A tryptophan, perched on a loop just ahead of an exposed strand, was the landmark of this site on the target, an IrrE N-terminal-like domain-containing protein. Nothing was tested at the bench: all structures and effects on binding were computed.

Target sequence: MFENLLGKLHVHVIETDLPNGWWGAYDITTNTIGLRRLLAPIQRRSTLSHELAHAVLKHDGHHEYQSRHERAAEELSATWLIRHCDFQHAARIYSTPTALAHELNVLPRDVHAYARFIQRTQK

Starting minibinder, 65 residues: MKKVNITISPGPGYKTKYYREGDVQRIYLYREDEDKPVLIYILYRDDDGNIVIKTEVLDPNFPLN

Backbone model:
């Protein structure tokens, strides 16, 4: 799903034993994404997309910008995971983030981020 | 001195706050709707440049893998 972007950015992806509570991480110094072992396929794809968004945006984990950087990464990732036409079709049928996430094969947080993105970019 | 420059993603139901003291990064883990941290990750680079992660458990009921 992300092979072209990973290649262009020269990002290394490893599956490894991450600390308890972590699903993923991005280290800008080594340009490496770490993913927790045994994530379900939807969880893995969403986490990889999120960490790749940090790589594209060159986020370094600075504490003063954490909220802004996470919001930006969530929204950029959501635009890669969700096609607008698919969101429109699903939203005509389902009204909750959980139901939409199930229909779109993403996590509820991806639906929330996508909705925030389209709300902000609509005039 | 090499700083630790990482972002992390917790699983659902958790949030983090980052802090830095020199070259050391500290990440506090919270349950989404709580103000009391459950765990602190302490990150630094060793002499070889490898990331070292130490964990300080604050809530003894937090499940370990």
């Amino acid at each position: 799903m992300f092979e072209n972007l990973l290649g262009k950015l020269h990002v290394h992806v490893i599956e490894t034993d991450l600390p308890n509570g972590w699903w993923g991480a991005y280290d800008i110094t080594t340009n490496t994404i770490g993913l927790r072992r045994l994530l379900a396929p939807i969880q893995r794809r969403s986490t990889l997309s999120h960490e790749l968004a940090h790589a594209v945006l060159k986020h370094d984990g600075h504490h003063e910008y954490q909220s802004r950087h996470e919001r930006a990464a969530e929204e950029l990732s959501a635009t890669w995971l969700i096609r607008h036409c698919d969101f429109q079709h699903a939203a005509r049928i389902y009204s909750t983030p959980t139901a939409l996430a199930h229909e779109l094969n993403v996590l509820p947080r991806d639906v929330h981020a996508y909705a925030r993105f389209i709300q902000r970019t609509q005039k | 001195m090499k700083k630790v420059n990482i972002t992390i993603s917790p699983g659902p139901g958790y949030k983090t706050k980052y802090y830095r003291e020199g070259d050391v990064q500290r990440i506090y883990l919270y349950r989404e709707d709580e103000d009391k941290p459950v765990l602190i990750y302490i990150l630094y680079r060793d002499d070889d440049g490898n990331i070292v992660i130490k964990t300080e458990v604050l809530d003894p009921n937090f499940p370990l893998n």

That tryptophan, Trp22, lay against the binder's Ile8, Tyr41, Leu43 and Ile53. The binder's first strand paired backbone to backbone with the target's Trp23, Gly24 and Tyr26, while its second strand faced the target's Gly61, His63 and Gln66. Each step below changed binder residues in the reference, the best design up to that point, and was judged against it.

## Step 1: L64V

With L64V, the design was predicted to bind about as well as before, and the start remained the reference. Leucine and valine alike only grazed the target's Asn20 from the binder's tail, so shortening the side chain had little to disturb.

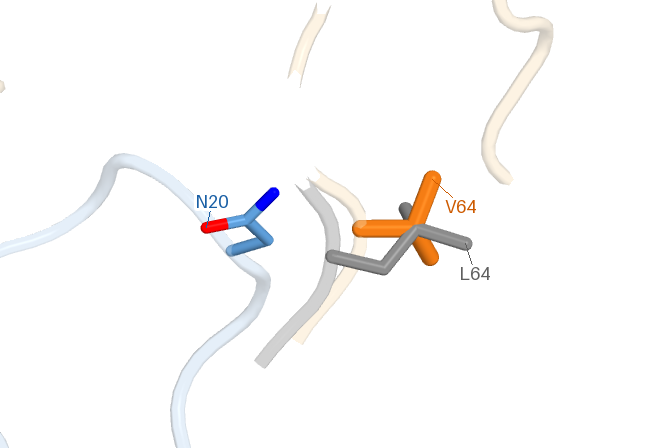
L64V beside target Asn20, with the old side chain gray, the new one orange and the target blue. The close-ups each come from a single predicted structure, whose polar contacts are dashed; a bond that most other predictions lack is treated as absent in the text.

## Step 2: Y41M

Y41M left predicted binding essentially unchanged and was not kept. On the fourth strand, methionine still rested against the target's Pro19 and Trp22, but lacked tyrosine's hydrogen bond to the target's Asn20 backbone. Hydrophobic packing may have mattered more than that bond, although contacts also shifted elsewhere.

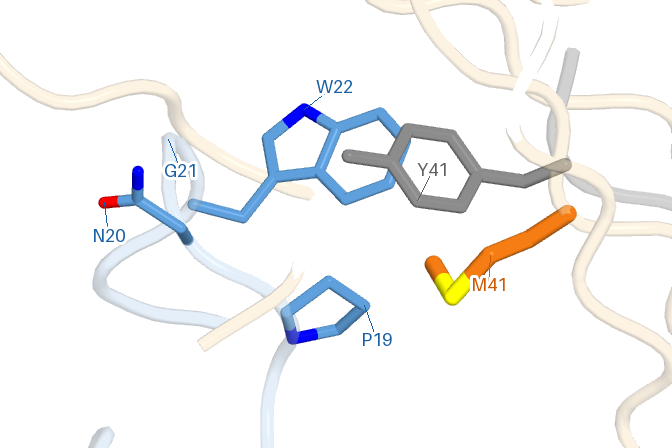
Y41M with target Pro19, Asn20, Gly21 and Trp22.

## Step 3: Y18H

Y18H was predicted to weaken binding greatly. From the second strand, tyrosine had spanned the target's Gly61, His63 and Gln66. Histidine held only Gln66, and binder Gln25 also lost its hydrogen bond to the target's Gly61 backbone. The smaller, more polar ring probably could not cover this surface.

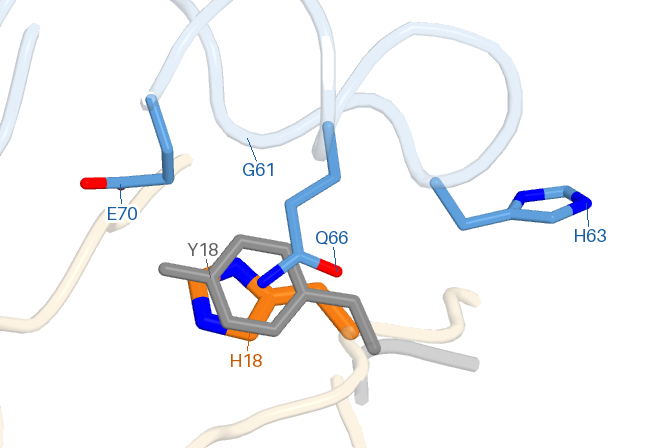
Y18H with target Gly61, His63, Gln66 and Glu70.

## Step 4: T7S, T16K, K17N, N65D

The design carrying T7S, T16K, K17N and N65D was predicted to bind far worse. Ser7 preserved the first strand's pairing but, lacking threonine's methyl group, no longer nestled against the target's His54 and His59. New salt bridges, from binder Lys16 to target Glu70 and binder Asp65 to target Arg36, did not rescue the design. The missing methyl was a plausible cause, but was not tested alone.

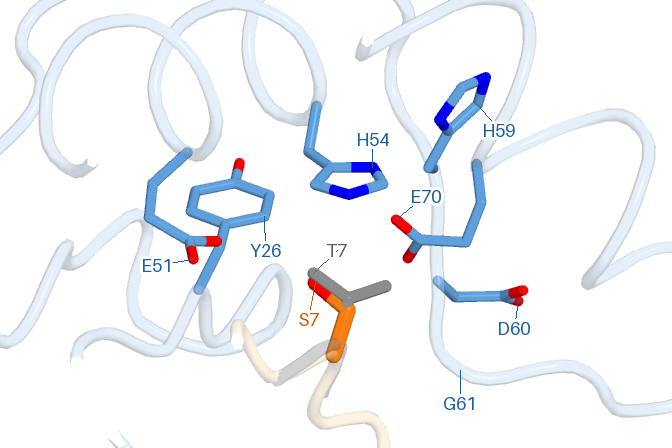
T7S with target residues including Tyr26, Glu51, His54 and His59.

## Step 5: I6T, G11K, K17Y, I53Y

Together, I6T, G11K, K17Y and I53Y were predicted to weaken binding sharply. On the fifth strand, the bulkier Tyr53 gave up isoleucine's packing against the target's Pro19 and Trp22, while binder Thr6 only brushed target Asp27. These losses may have outweighed the packing gained by binder Lys11 and Tyr17.

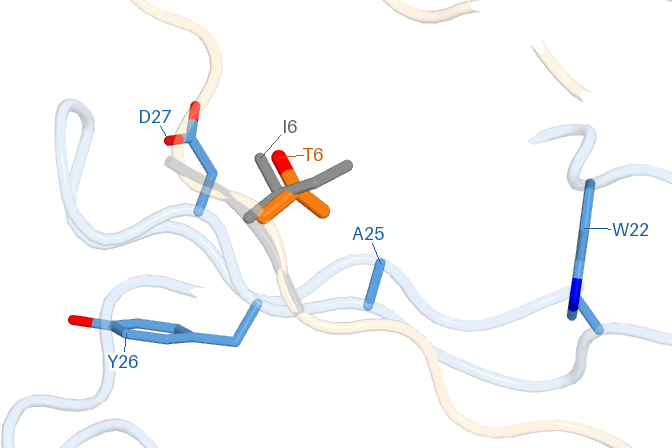
I6T with target Trp22, Ala25, Tyr26 and Asp27.

## Step 6: G11A, P12D, T16H, Y41F

The combination of G11A, P12D, T16H and Y41F was predicted to strengthen binding and became the reference. In the loop after the first strand, Ala11 added packing against the target's Gly21 and Trp23, and Asp12 stayed against Trp23 while pairing its negative charge with target Arg109.

Binder His16 retained a backbone hydrogen bond to target Gln66, and binder Phe41 still covered target Pro19 and Trp22 without a hydroxyl. Binder Thr7 also gained a hydrogen bond to target Glu51. The loop's new contacts offered a likely explanation, but no change could be credited individually.

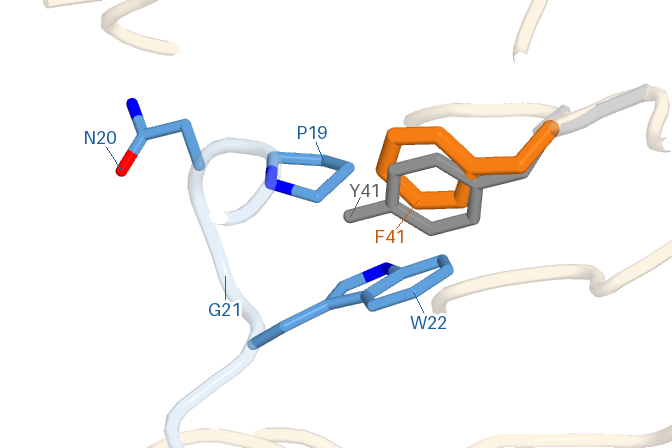
Y41F with target Pro19, Asn20, Gly21 and Trp22.

## Step 7: T7S, H16A, L29I, V57F

After T7S, H16A, L29I and V57F, the design was predicted to bind much worse. It could not be placed reliably on the target, so there were no new contacts to interpret. As in step 4, serine replaced the threonine that had met the target's His54 and His59, but the changes on the other strands could also have been responsible.

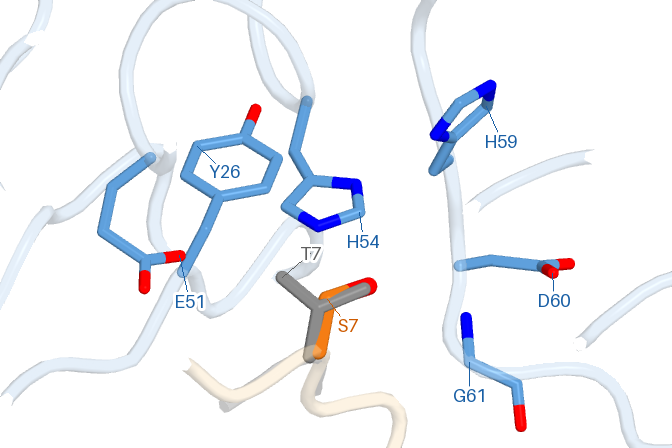
T7S near target Tyr26, Glu51, His54 and His59.

## Step 8: S9N

S9N alone was predicted to weaken binding. Asparagine kept the first strand's pairing and reached the target's Thr47, His50 and Arg109, but serine's side-chain hydrogen bond to target Glu51 disappeared. A small hydroxyl beside that carboxylate apparently suited the site better than a larger amide with more neighbours.

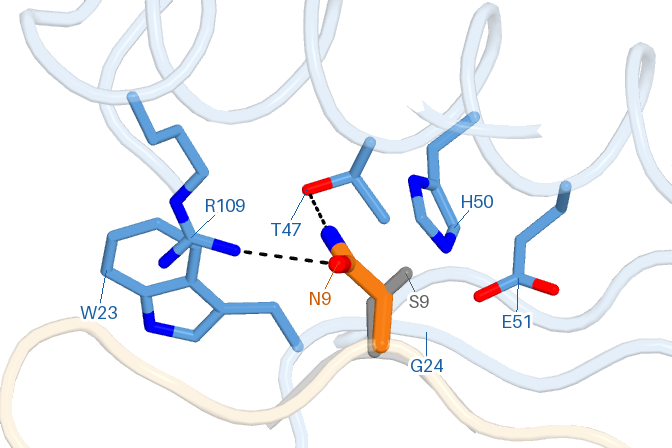
S9N with target Trp23, Gly24, Thr47, His50, Glu51 and Arg109.

## Step 9: K3Q, K17T, R20Y, F41Q

K3Q, K17T, R20Y and F41Q were jointly predicted to weaken binding severely. On the second strand, Tyr20 lost arginine's salt bridge to the target's Asp60 and its contacts with target His62 and His63. Binder Gln41 gained a hydrogen bond to target Trp22, but put a polar amide on a hydrophobic patch. Either change might have been costly.

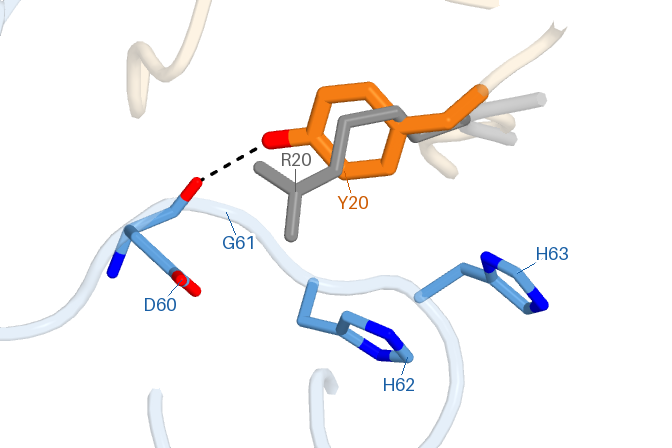
R20Y with target Asp60, Gly61, His62 and His63.

## Step 10: N5K, H16K, Y19S, I27S

With N5K, H16K, Y19S and I27S, the design was predicted to bind worse. Lys5, in the binder's opening loop, lost contact with the target's Asp60 despite their opposite charges, and binder Ser19 no longer reached target His63 as tyrosine had. Binder Lys16 again formed a salt bridge with target Glu70, seemingly too little to offset the losses.

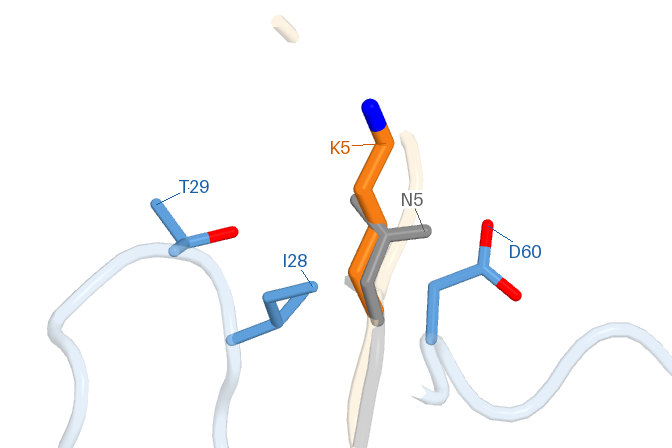
N5K with target Ile28, Thr29 and Asp60.

## Step 11: N5R

N5R was predicted to strengthen binding and was carried into the new reference. Arginine kept asparagine's backbone pairing with the target's Ile28 and its packing against Ile28 and Asp60, then added a salt bridge to that aspartate. Next door, binder Ile6 gained a backbone hydrogen bond with it too. Lysine had made no such bridge, albeit among other changes, suggesting that arginine's reach and broad guanidinium group mattered as well as its charge.

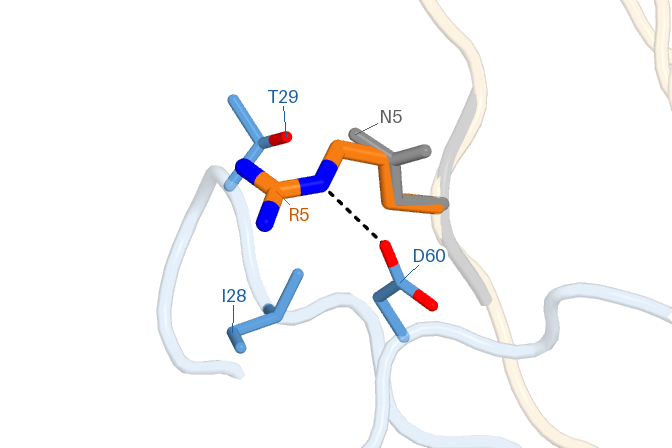
N5R with target Ile28, Thr29 and Asp60.

## Step 12: F41L, L43V, R45E, L64F

F41L, L43V, R45E and L64F gave a design predicted to bind far worse. Along the fourth strand, Leu41 still met the target's Pro19 and Trp22, but the shorter Val43 fell away from that tryptophan. Binder Glu45 lost arginine's salt bridge to target Asp27, which a like charge would tend to repel. Lost packing and reversed charge were both reasonable suspects.

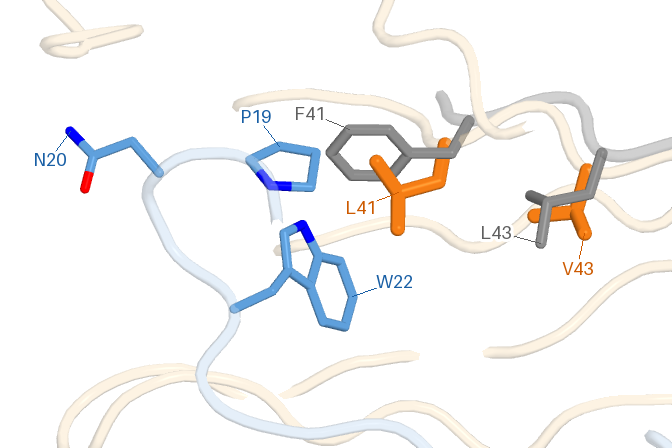
F41L and L43V with target Pro19, Asn20 and Trp22.

## Step 13: R5Y, L29H, L43Y, F62S

R5Y, L29H, L43Y and F62S were predicted to weaken binding drastically, and no trustworthy arrangement of the complex emerged. The changes removed the arginine that had bridged to target Asp60 and put a larger ring where leucine had met target Trp22. Without a dependable structure, the cause stayed uncertain.

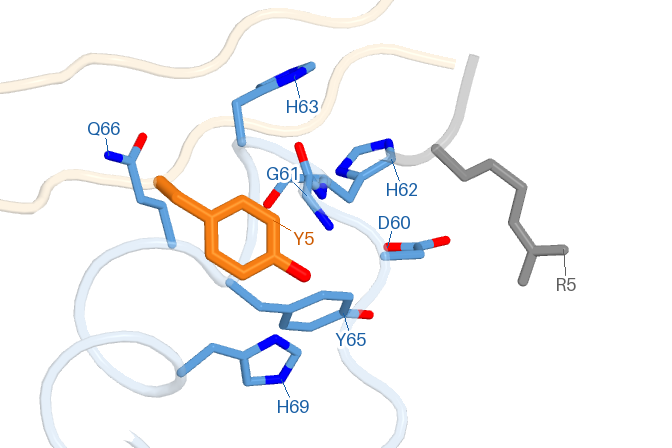
R5Y, with the variant overlaid on the reference's pose, near target Asp60, Gly61, His62 and His63.

## Step 14: P10Q, F41V, I51R, N65Y

The variant with P10Q, F41V, I51R and N65Y was predicted to bind much worse, and its position on the target was unresolved. Losing proline might have loosened the end of the first strand, and valine might have been too short to cover target Pro19 and Trp22, but neither idea could be checked against contacts.

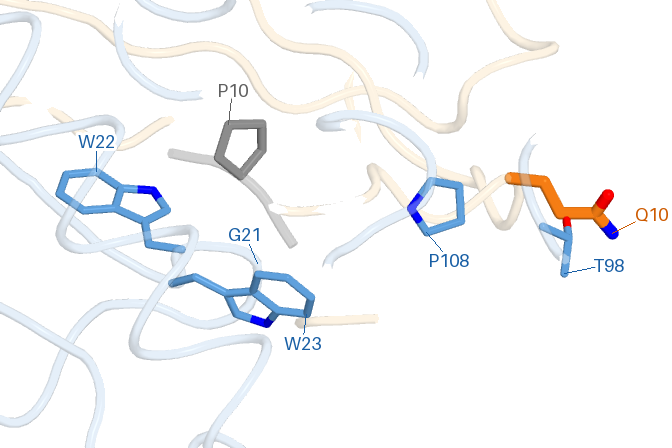
P10Q, with the variant overlaid on the reference's pose, near target Gly21, Trp22, Trp23, Thr98 and Pro108.

## Step 15: P63K

P63K made no appreciable difference to predicted binding, so the reference stood. This tail position lost its backbone hydrogen bond to the target's Asn20, while binder Leu64 settled against target Gly21. The tail seemed able to trade one light contact for another.

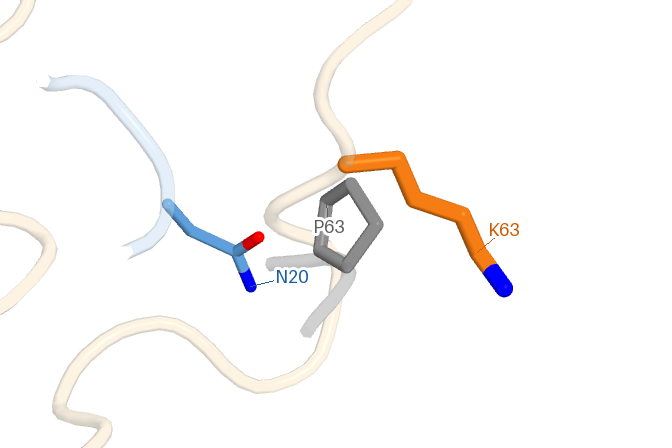
P63K beside target Asn20.

## Step 16: R5A, I6N, R20S, N65Y

Combining R5A, I6N, R20S and N65Y was predicted to weaken binding greatly. The salt bridges from binder Arg5 and Arg20 to the target's Asp60 vanished, as did the backbone pairing of binder positions 5 and 6 with target Ile28 and Asp60. Binder Tyr65 picked up target Pro19, but this probably could not repay the lost grip around the aspartate.

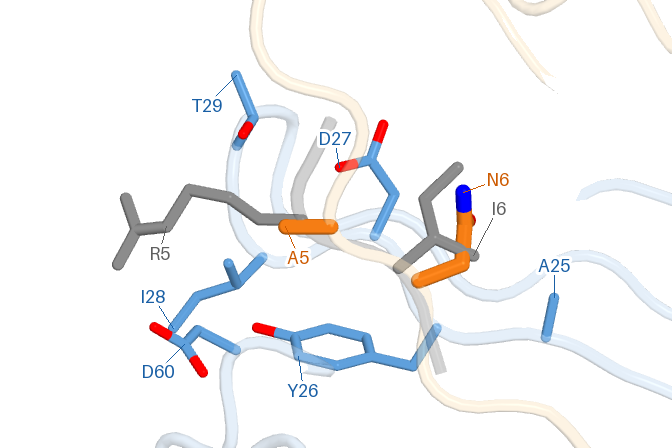
R5A and I6N with target Ala25 through Thr29 and Asp60.

## Step 17: I6V

With I6V, the design was predicted to bind about equally well, and the change was not adopted. Valine preserved isoleucine's packing against target Asp27 and its backbone bond with target Asp60. Both are beta-branched residues suited to a strand, and isoleucine's extra carbon appeared dispensable.

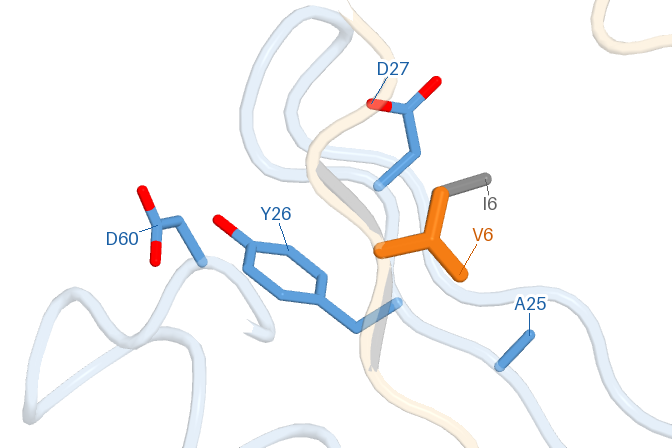
I6V with target Ala25, Tyr26, Asp27 and Asp60.

## Step 18: E32D

E32D was predicted to be neutral for binding and was not retained. Neither acidic side chain made lasting contact with the target from this binder loop, which likely explained the indifference.

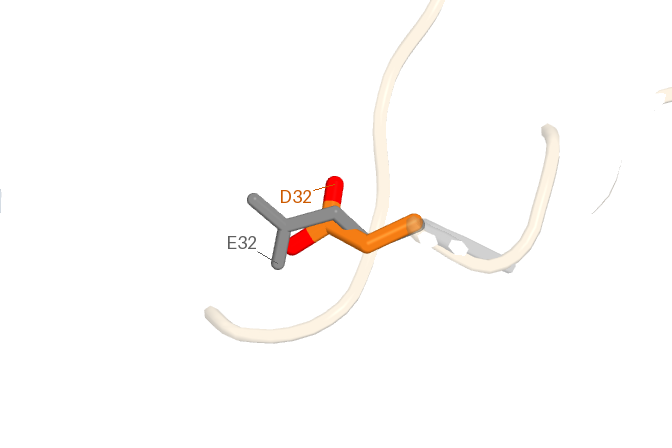
E32D, with no target residue near enough to be drawn.

## The resulting design and its lessons

The best design overall was the reference from step 11. It carried N5R, G11A, P12D, T16H and Y41F, had a confidently modelled interface, and was predicted to bind far better than the start.

Final sequence: MKKVRITISPADGYKHKYYREGDVQRIYLYREDEDKPVLIFILYRDDDGNIVIKTEVLDPNFPLN

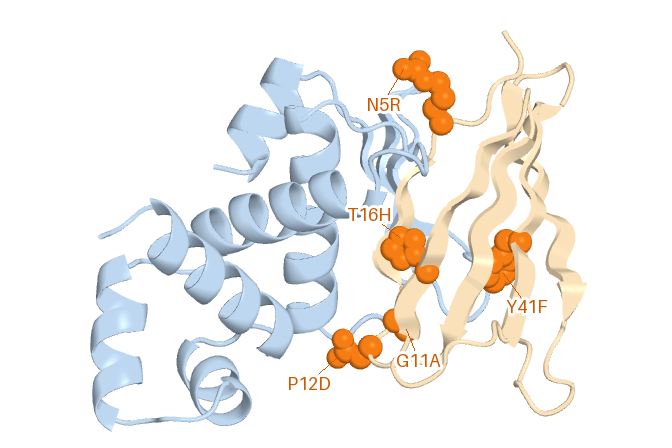
The final complex, with the target pale blue, the binder pale orange and side chains that differ from the start as orange spheres.

The predictions favored a binder strand paired with the target's exposed strand and bearing small hydroxyl side chains: Thr7 against target His54 and His59, and Ser9 toward target Glu51. Isoleucine or valine served at binder position 6. In the following loop, the favored design set Ala11 against target Trp23 and an acidic Asp12 opposite target Arg109.

Around the target's Asp60, the predictions favored arginine at binder positions 5 and 20, with the large ring of binder Tyr18 spanning target Gly61, His63 and Gln66. The target's Trp22 was best served by hydrophobic side chains at binder positions 8, 41, 43 and 53, with some latitude at 41.

Single changes gave the clearest predicted warnings: avoid histidine at binder position 18 and asparagine at 9. Grouped changes argued more tentatively against serine at 7, an acid at 45, removing the arginines at 5 and 20, or resizing the side chains at 43 and 53.